The starting design is a nanobody set against a bacterial shikimate kinase.

Target sequence: MGRAPFSLHCRGEPLVTRIALVGLPGAGKSTVAKLLARRLGCSSADVDSEIERMAGRSVPEIFDEEGEERFRDLESRALAEAMERSEPIVLSCGGGILGRASNRELLKAHARVVWLKVDPAKAAERLRTPGEVVRPLLRGGPLEERLGTLLEARREGYESAAEAGVDTDGCTPEQVADRIAMILAGTRGPWGRSAS

Starting binder: QVQLVESGGGLVQPGGSLRLSCAASGFTFSEYLMSWVRQAPGEGFEWVSSISEDGSTEDGDSAKGRFTTSRDDAKNTLYLQMSNLQPEDTGVYYCATVYRTPKGYLDVSWGQGTQVTVSS

This is the structural model for those sequences.
């Protein structure tokens, strides 16, 4: 038989579901995206990795050599490409992806957005690594302080865009992925309780 | 502290019946929509059914015609009556409440689950 049993995934309502993880650098989005995708039986992708593939250079190099505006152009293109996929996917989005209205509109129209919440001090701890490249927007001061500034600038965007929010402080990435998966399943129908 | 504790799972033969219970504490049970969610071995979570504050129910495709969800607000207990069980119903059954926070986004409380095994 050439097809997988549809009954393993479905309640009779076939949906193309895209889940977008947003939040500060250091919230664990890439790791959680992979774990969540495994739980949902779908693929995952990292928008920053797609930007690097498209540009042929790293995110810091793009910022340094071409500027933030160019990075944001690539980010918007990578997001649009992801929103055109016909298969379910979990996206790990860069921390600033909600800065452009066009990105917010795409996510609202095509994805379910989940905010991975992290305290700036904990995020700083996760990003502190010998040899790690400092992200361009986090340069110029103590990491925790810079993350706090980013959070204050972005908090309202995360709050307004997210369908669900999950605290990551004190949780393993596996626990975070399980909680997201449970939220998604625990509404009436797959993804749709509050669609009205 | 919110707690949800499932019980009543076990081993049954195909065609058999089980009644699951979920004891709730630490919140005003009667004010919340409650759901049953299951997870088969190696699979993701599957929504089974929900029951709202007023007692109205909504069933997933796997539950229609075979499972009945009810609540007893005086006992803070959610129930799932399962009949005509088949091997495909094997899994861990969870009691959950997905709710909207004051900021408008969803969060969840859920239990440890109870195992249901349908096997000859």
């Amino acid at each position: 038989m050439g097809r997988a049993p549809f009954s393993l995934h479905c309640r009779g309502e076939p949906l193309v579901t895209r889940i977008a993880l947003v939040g500060l650098p250091g919230a664990g989005k890439s790791t959680v995206a992979k774990l969540l995708a495994r739980r949902l039986g779908c693929s995952s992708a990292d928008v920053d990795s797609e930007i690097e593939r498209m540009a042929g250079r790293s995110v810091p190099e793009i910022f340094d050599e071409e500027g933030e505006e160019r990075f944001r152009d690539l980010e918007s293109r990578a997001l649009a490409e992801a929103m055109e996929r016909s298969e379910p996917i979990v996206l790990s989005c860069g921390g600033g992806i909600l800065g452009r209205a066009s990105n917010r509109e795409l996510l609202k129209a095509h994805a379910r957005v989940v905010w991975l919440k992290v305290d700036p001090a904990k995020a700083a701890e996760r990003l502190r690594t010998p040899g790690e490249v400092v992200r361009p927007l986090l340069r110029g001061g103590p990491l925790e302080e810079r993350l706090g500034t980013l959070l204050e600038a972005r908090r309202e965007g995360y709050e307004s865009a997210a369908e669900a929010g999950v605290d990551t402080d004190g949780c393993t990435p596996e626990q975070v992925a399980d909680r997201i998966a449970m939220i998604l399943a625990g509404t009436r129908g797959p993804w749709g309780r509050s669609a009205s | 502290q919110v707690q949800l504790v499932e019980s009543g799972g076990g081993l049954v033969q195909p065609g058999g019946s089980l009644r699951l219970s979920c004891a709730a504490s630490g919140f005003t049970f009667s004010e919340y929509l409650m759901s049953w969610v299951r997870q088969a071995p190696g699979e993701g979570f599957e929504w089974v059914s929900s029951i709202s504050e007023d007692g109205s129910t909504e069933d997933g495709d796997s539950a229609k015609g075979r499972f009945t969800t009810s609540r007893d607000d005086a006992k803070n207990t959610l129930y799932l009556q399962m009949s005509n069980l088949q091997p495909e119903d094997t899994g861990v059954y969870y009691c959950a409440t997905v709710y909207r926070t004051p900021k408008g986004y969803l969060d969840v409380s859920w239990g440890q689950g109870t195992q249901v095994t349908v096997s000859s």

Numbering runs sequentially along each chain, not by an antibody scheme. Structures and outcomes alike are computed, not measured.

The binder's framework residues V37, F45, Y94 and W110 gather around target M182. In CDR3, V98 and V108 rest on target I183, while Y105 and L106 run alongside target E163 to G165. Binder K103 and D107 form salt bridges with target E159 and R179, respectively. Each mutant changes the parent sequence, meaning the best binder so far.

Problem: Is L106→D predicted to weaken or strengthen association with the target?

Solution: To weaken it greatly. Binder L106 packs against target E163 and A164, and its backbone hydrogen-bonds to target E163 and G165. The mutant finds no reliable placement, perhaps because aspartate brings negative charge beside a glutamate.

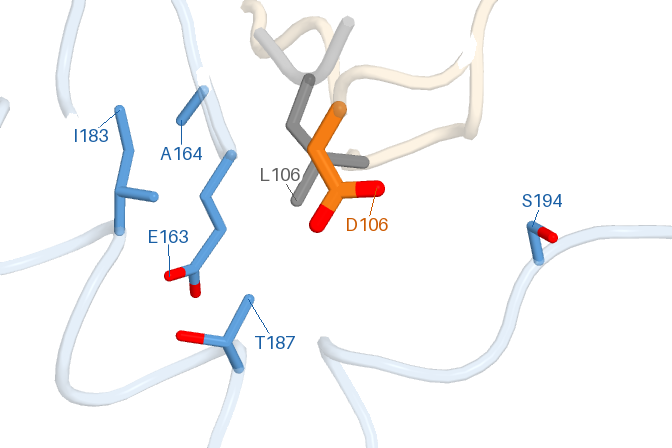
L106→D near target E163 and A164, with the old side chain gray, the new one orange and target residues blue. These views use one predicted model apiece and draw its polar contacts as dashes; the description keeps to bonds found in a majority of the models.

Problem: Imagine the parent sequence with only L106→A. How would its predicted affinity compare?

Solution: Much lower. Alanine keeps the backbone bonds but no longer packs against target E163. The binder shifts, and its F45 and Y94 leave target M182. Backbone pairing alone seems insufficient here.

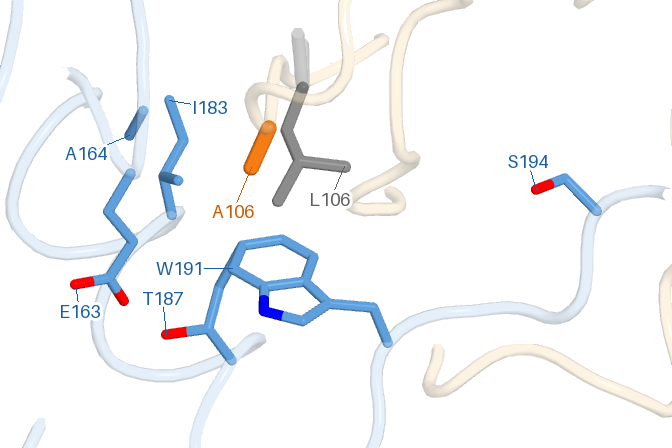
L106→A with target E163, A164 and W191.

Problem: Is E58→Y expected to enhance or reduce affinity?

Solution: To reduce it sharply. Neither side chain at this CDR2 position touches the target consistently, so local contacts do not explain the result. The binder moves, separating its W47 from target R188.

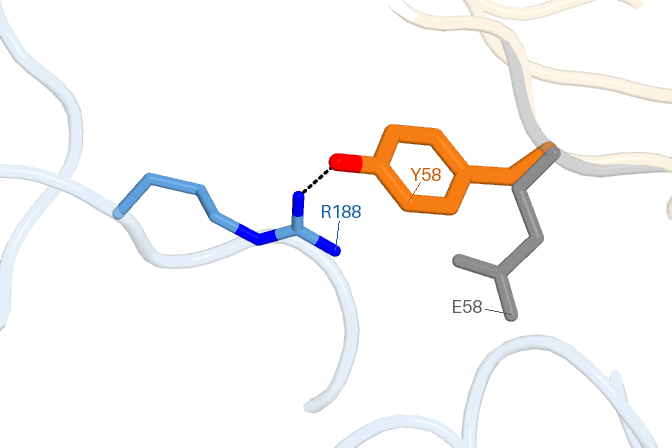
E58→Y near target R188, with the old binder laid onto the new pose.

Problem: Does S35→D + L106→W weaken or strengthen the modelled association?

Solution: It weakens it greatly. In CDR1, S35 only grazes target G186, whereas aspartate forms salt bridges with target R3 and R193. Tryptophan keeps the backbone bonds and also reaches target T187, R193 and A195. However, the binder shifts and its F45 leaves target M182. Added contacts need not mean a better fit, though neither change can be blamed individually.

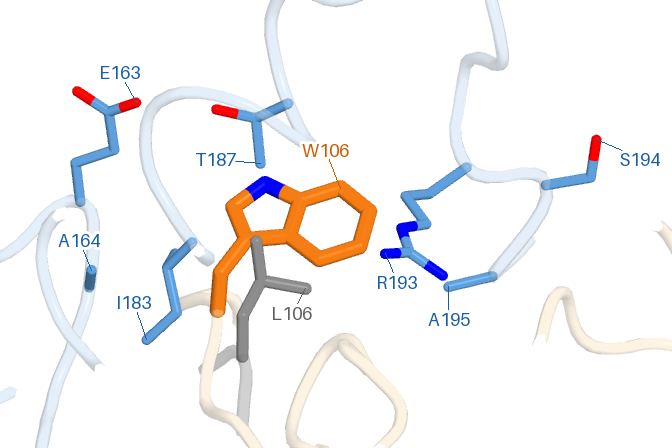
L106→W with target E163, T187, R193 and A195.

Problem: Suppose the binder carries S50→R + R100→E. How would its predicted affinity compare?

Solution: Far lower, with no dependable bound arrangement. S50 in CDR2 has no lasting target contact, and R100 in CDR3 just brushes target S194. Those sparse contacts leave the cause unclear.

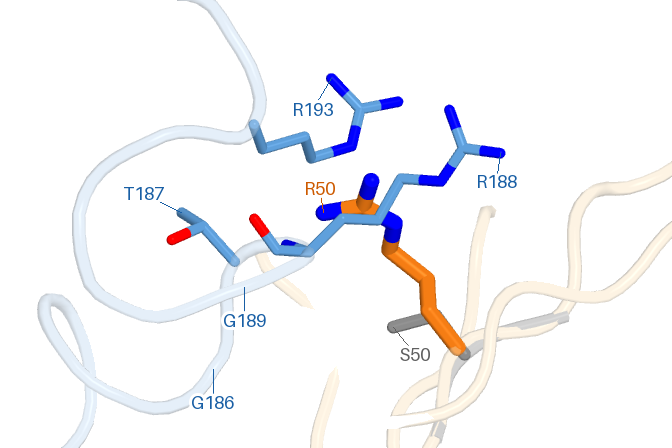
S50→R near target R188 and R193, with the mutant laid onto the earlier design's pose.

Problem: Should Y105→T be expected to enhance or reduce affinity?

Solution: To reduce it. Binder Y105 hydrogen-bonds to target K117 and lies against target A164 and G165. Threonine only skims target G165, and the pose shifts. It is probably too short to cover this surface.

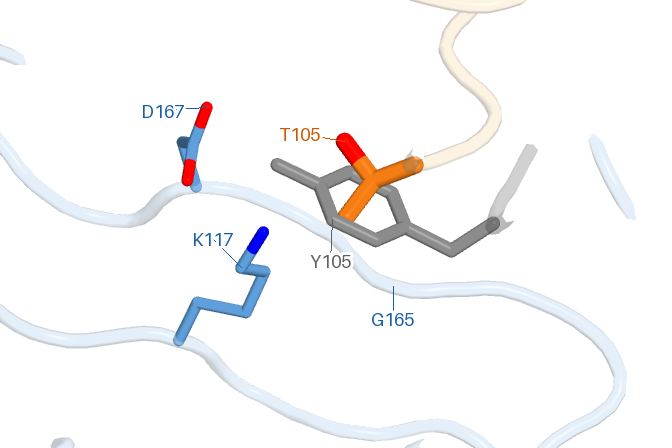
Y105→T near target K117 and G165, with the old binder laid onto the new pose.

Problem: Is D107→G predicted to weaken or strengthen association?

Solution: To weaken it substantially. Glycine gives up the salt bridge to target R179 and scarcely meets target G165 and I183, while the binder repositions. The lost charge pair is a likely cause, and glycine may also loosen CDR3.

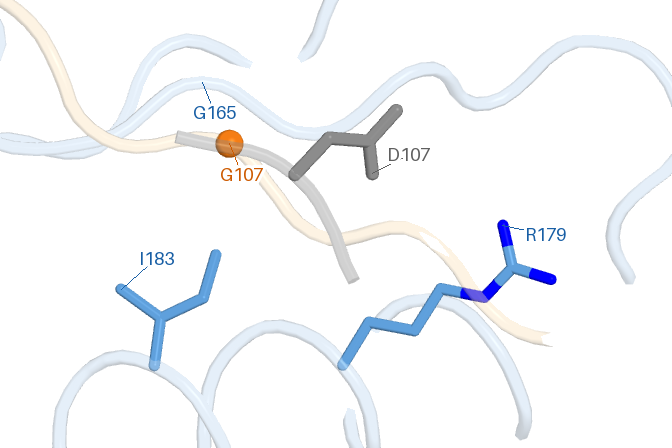
D107→G with target G165, R179 and I183.

Problem: Picture a mutant with K103→G + Y105→R. How would its computed affinity compare?

Solution: Much lower, and its placement is uncertain. Glycine cannot keep binder K103's salt bridge to target E159, and arginine replaces the ring lying on target A164 and G165. This mutant cannot separate the two effects.

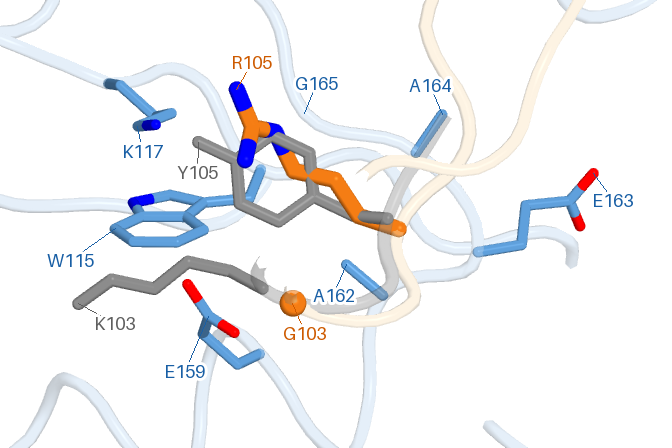
K103→G + Y105→R with target K117, E159, A164 and G165.

Problem: Is Y105→W + L106→W expected to enhance or reduce affinity?

Solution: To reduce it strongly. Binder W105 adds packing with target W115 and E159 but lacks tyrosine's bond to target K117. Binder W106 reaches target T187 but loses the backbone bond to target G165. Neighboring bulky rings may hold the loop out of position.

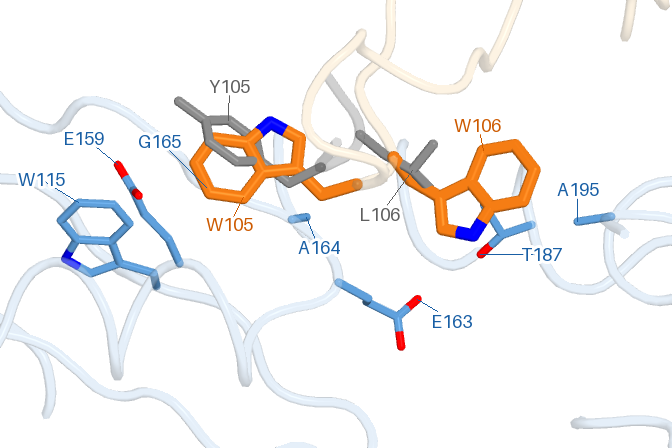
Y105→W + L106→W with target W115, E159, G165 and T187.

Problem: Does Y105→R + L106→I weaken or strengthen the predicted association?

Solution: It weakens it greatly, leaving no convincing pose. Both changes affect the stretch that follows target E163 to G165: one adds charge, and the other moves a branch closer to the backbone. Either could disturb that fit.

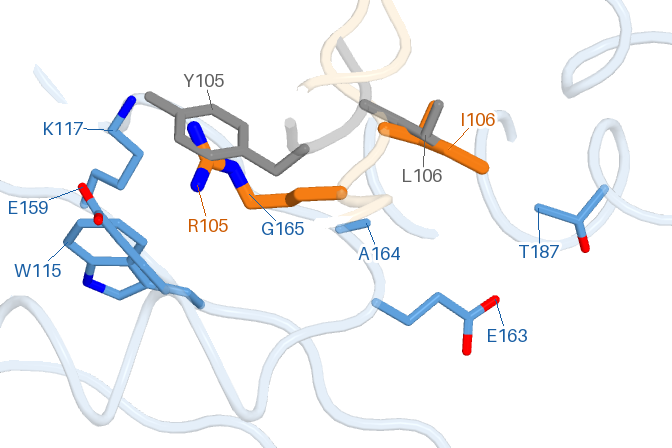
Y105→R + L106→I with target K117, E163, A164 and G165.

Problem: Imagine Y105→R by itself. How would the predicted affinity compare?

Solution: Far lower, again without a settled pose. Arginine may suit the nonpolar contact on target A164 poorly, and it puts positive charge where tyrosine met target K117. This change alone could account for the losses in both double mutants containing it.

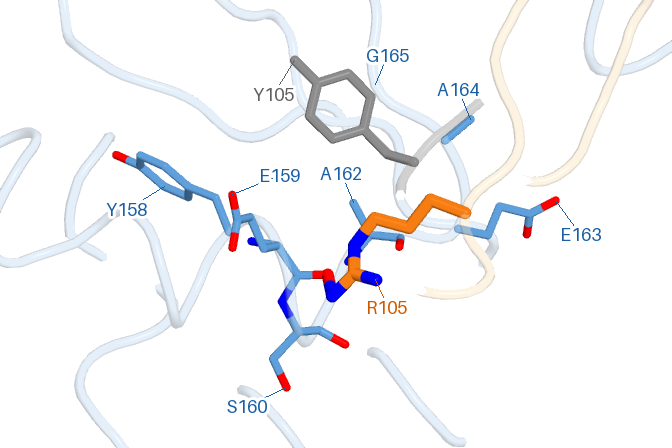
Y105→R with target E159, A164 and G165.

Problem: Is Y105→L + L106→R expected to enhance or reduce affinity?

Solution: To enhance it. Leucine gives up the bond to target K117 but nestles against target W115 and A162 to A164. Arginine keeps a backbone bond to target E163 and adds a salt bridge with it, despite the like charge of target R112 nearby. It also packs on target I183 and T187 in the shifted pose. Nonpolar packing beside a charge pair plausibly helps, but the credit belongs to the changes jointly. Both enter the parent sequence.

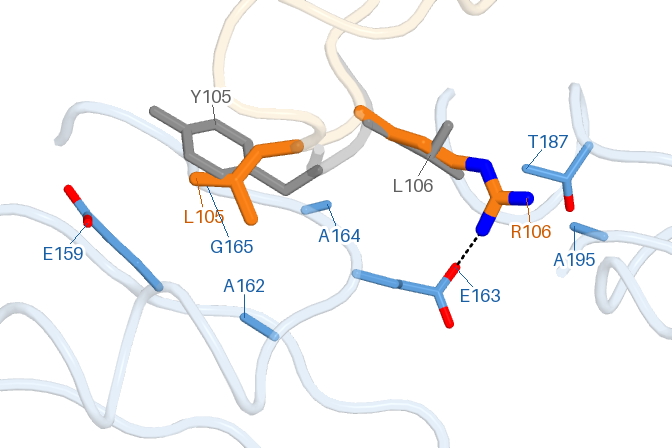
Y105→L + L106→R with target A162, E163, A164 and T187.

Problem: Is V98→L predicted to weaken or strengthen association?

Solution: To weaken it greatly. Like valine, leucine touches target I183 and G186, and it adds target W191. Yet the binder shifts, pulling its L33 off target G186 and R188. The longer side chain may act as a wedge.

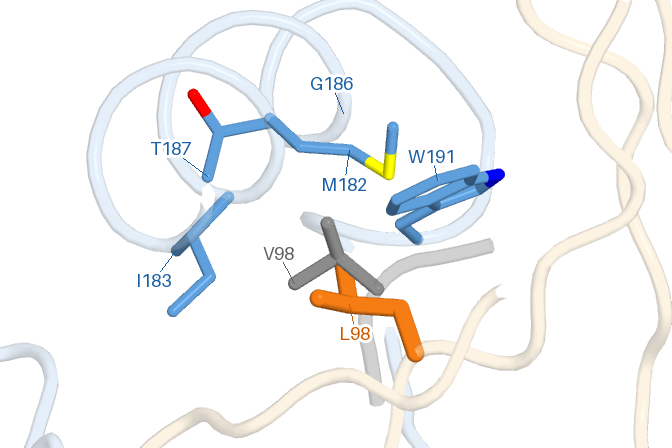
V98→L with target I183, G186 and W191.

Problem: Suppose only L33→I is introduced. How would the modelled affinity compare?

Solution: Higher. In CDR1, L33 touches target G186 and R188. Isoleucine keeps the first, trades the second for target T187, S194 and S196, and gains a backbone hydrogen bond to target S196. Binder E31 and Y32 now engage target A195. The different branching seems to let the target's C-terminal tail settle against CDR1. This change joins the parent sequence.

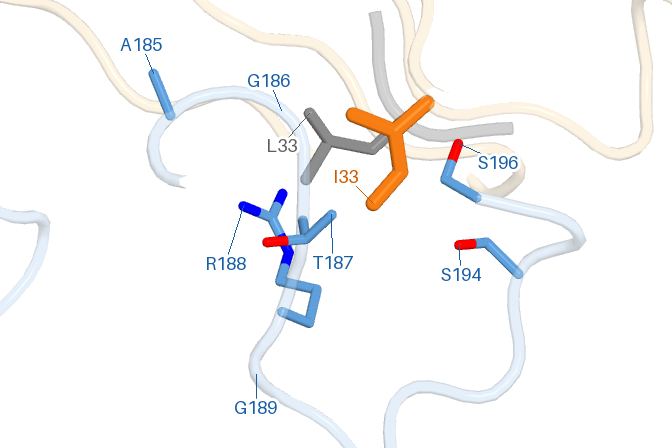
L33→I with target G186, T187, S194 and S196.

Problem: Is Y32→N + R106→I expected to enhance or reduce affinity?

Solution: To reduce it. Asparagine loses binder Y32's contact with target A195. Isoleucine keeps a backbone bond to target E163 but lacks arginine's salt bridge there and its hydrogen bonds to the target backbone at G189 and S196. The pose shifts, and binder E31 releases target A195. Either change may loosen the tail.

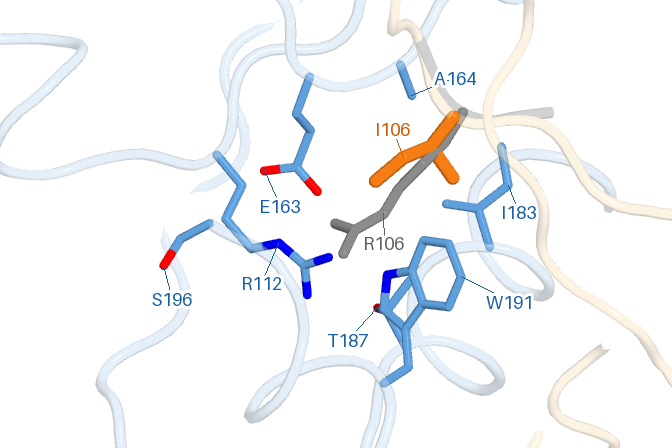
R106→I with target R112, E163, T187 and S196.

The best design carries L33→I + Y105→L + L106→R. It is predicted to bind far better than the starting design, with a confidently modelled interface.

Final binder: QVQLVESGGGLVQPGGSLRLSCAASGFTFSEYIMSWVRQAPGEGFEWVSSISEDGSTEDGDSAKGRFTTSRDDAKNTLYLQMSNLQPEDTGVYYCATVYRTPKGLRDVSWGQGTQVTVSS

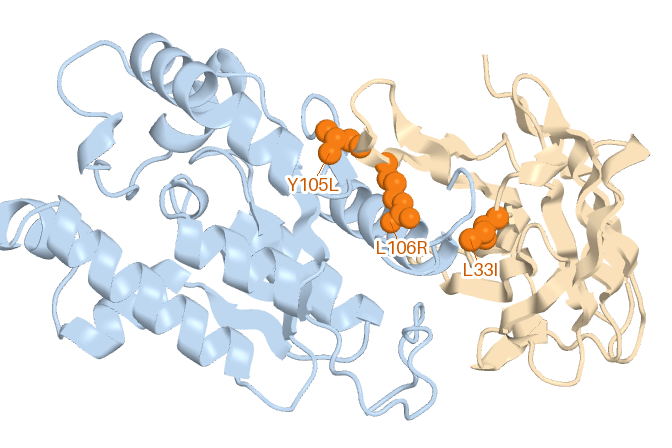
The final complex, with the target pale blue, the binder pale orange and side chains that differ from the start as orange spheres.

For this target, the predictions favor a nonpolar face over the target helix bearing M182 and I183, supplied by binder V37, F45, V98, V108 and W110. They favor CDR3 backbone pairing with target E163 and G165, with binder L105 against target W115 and A164 and binder R106 paired with target E163. Binder 107 is best kept acidic to meet target R179, and isoleucine at binder 33 suits the target's tail. Binder K103 and E58 also pair with target E159 and R188, though those salt bridges' individual contributions are uncertain.

The predictions disfavor arginine or threonine at binder 105, aspartate or alanine at 106, glycine at 107, leucine at 98 and tyrosine at 58. They also discourage the tryptophan-containing combinations tried at binder 105 and 106, which reach new target residues while displacing the binder.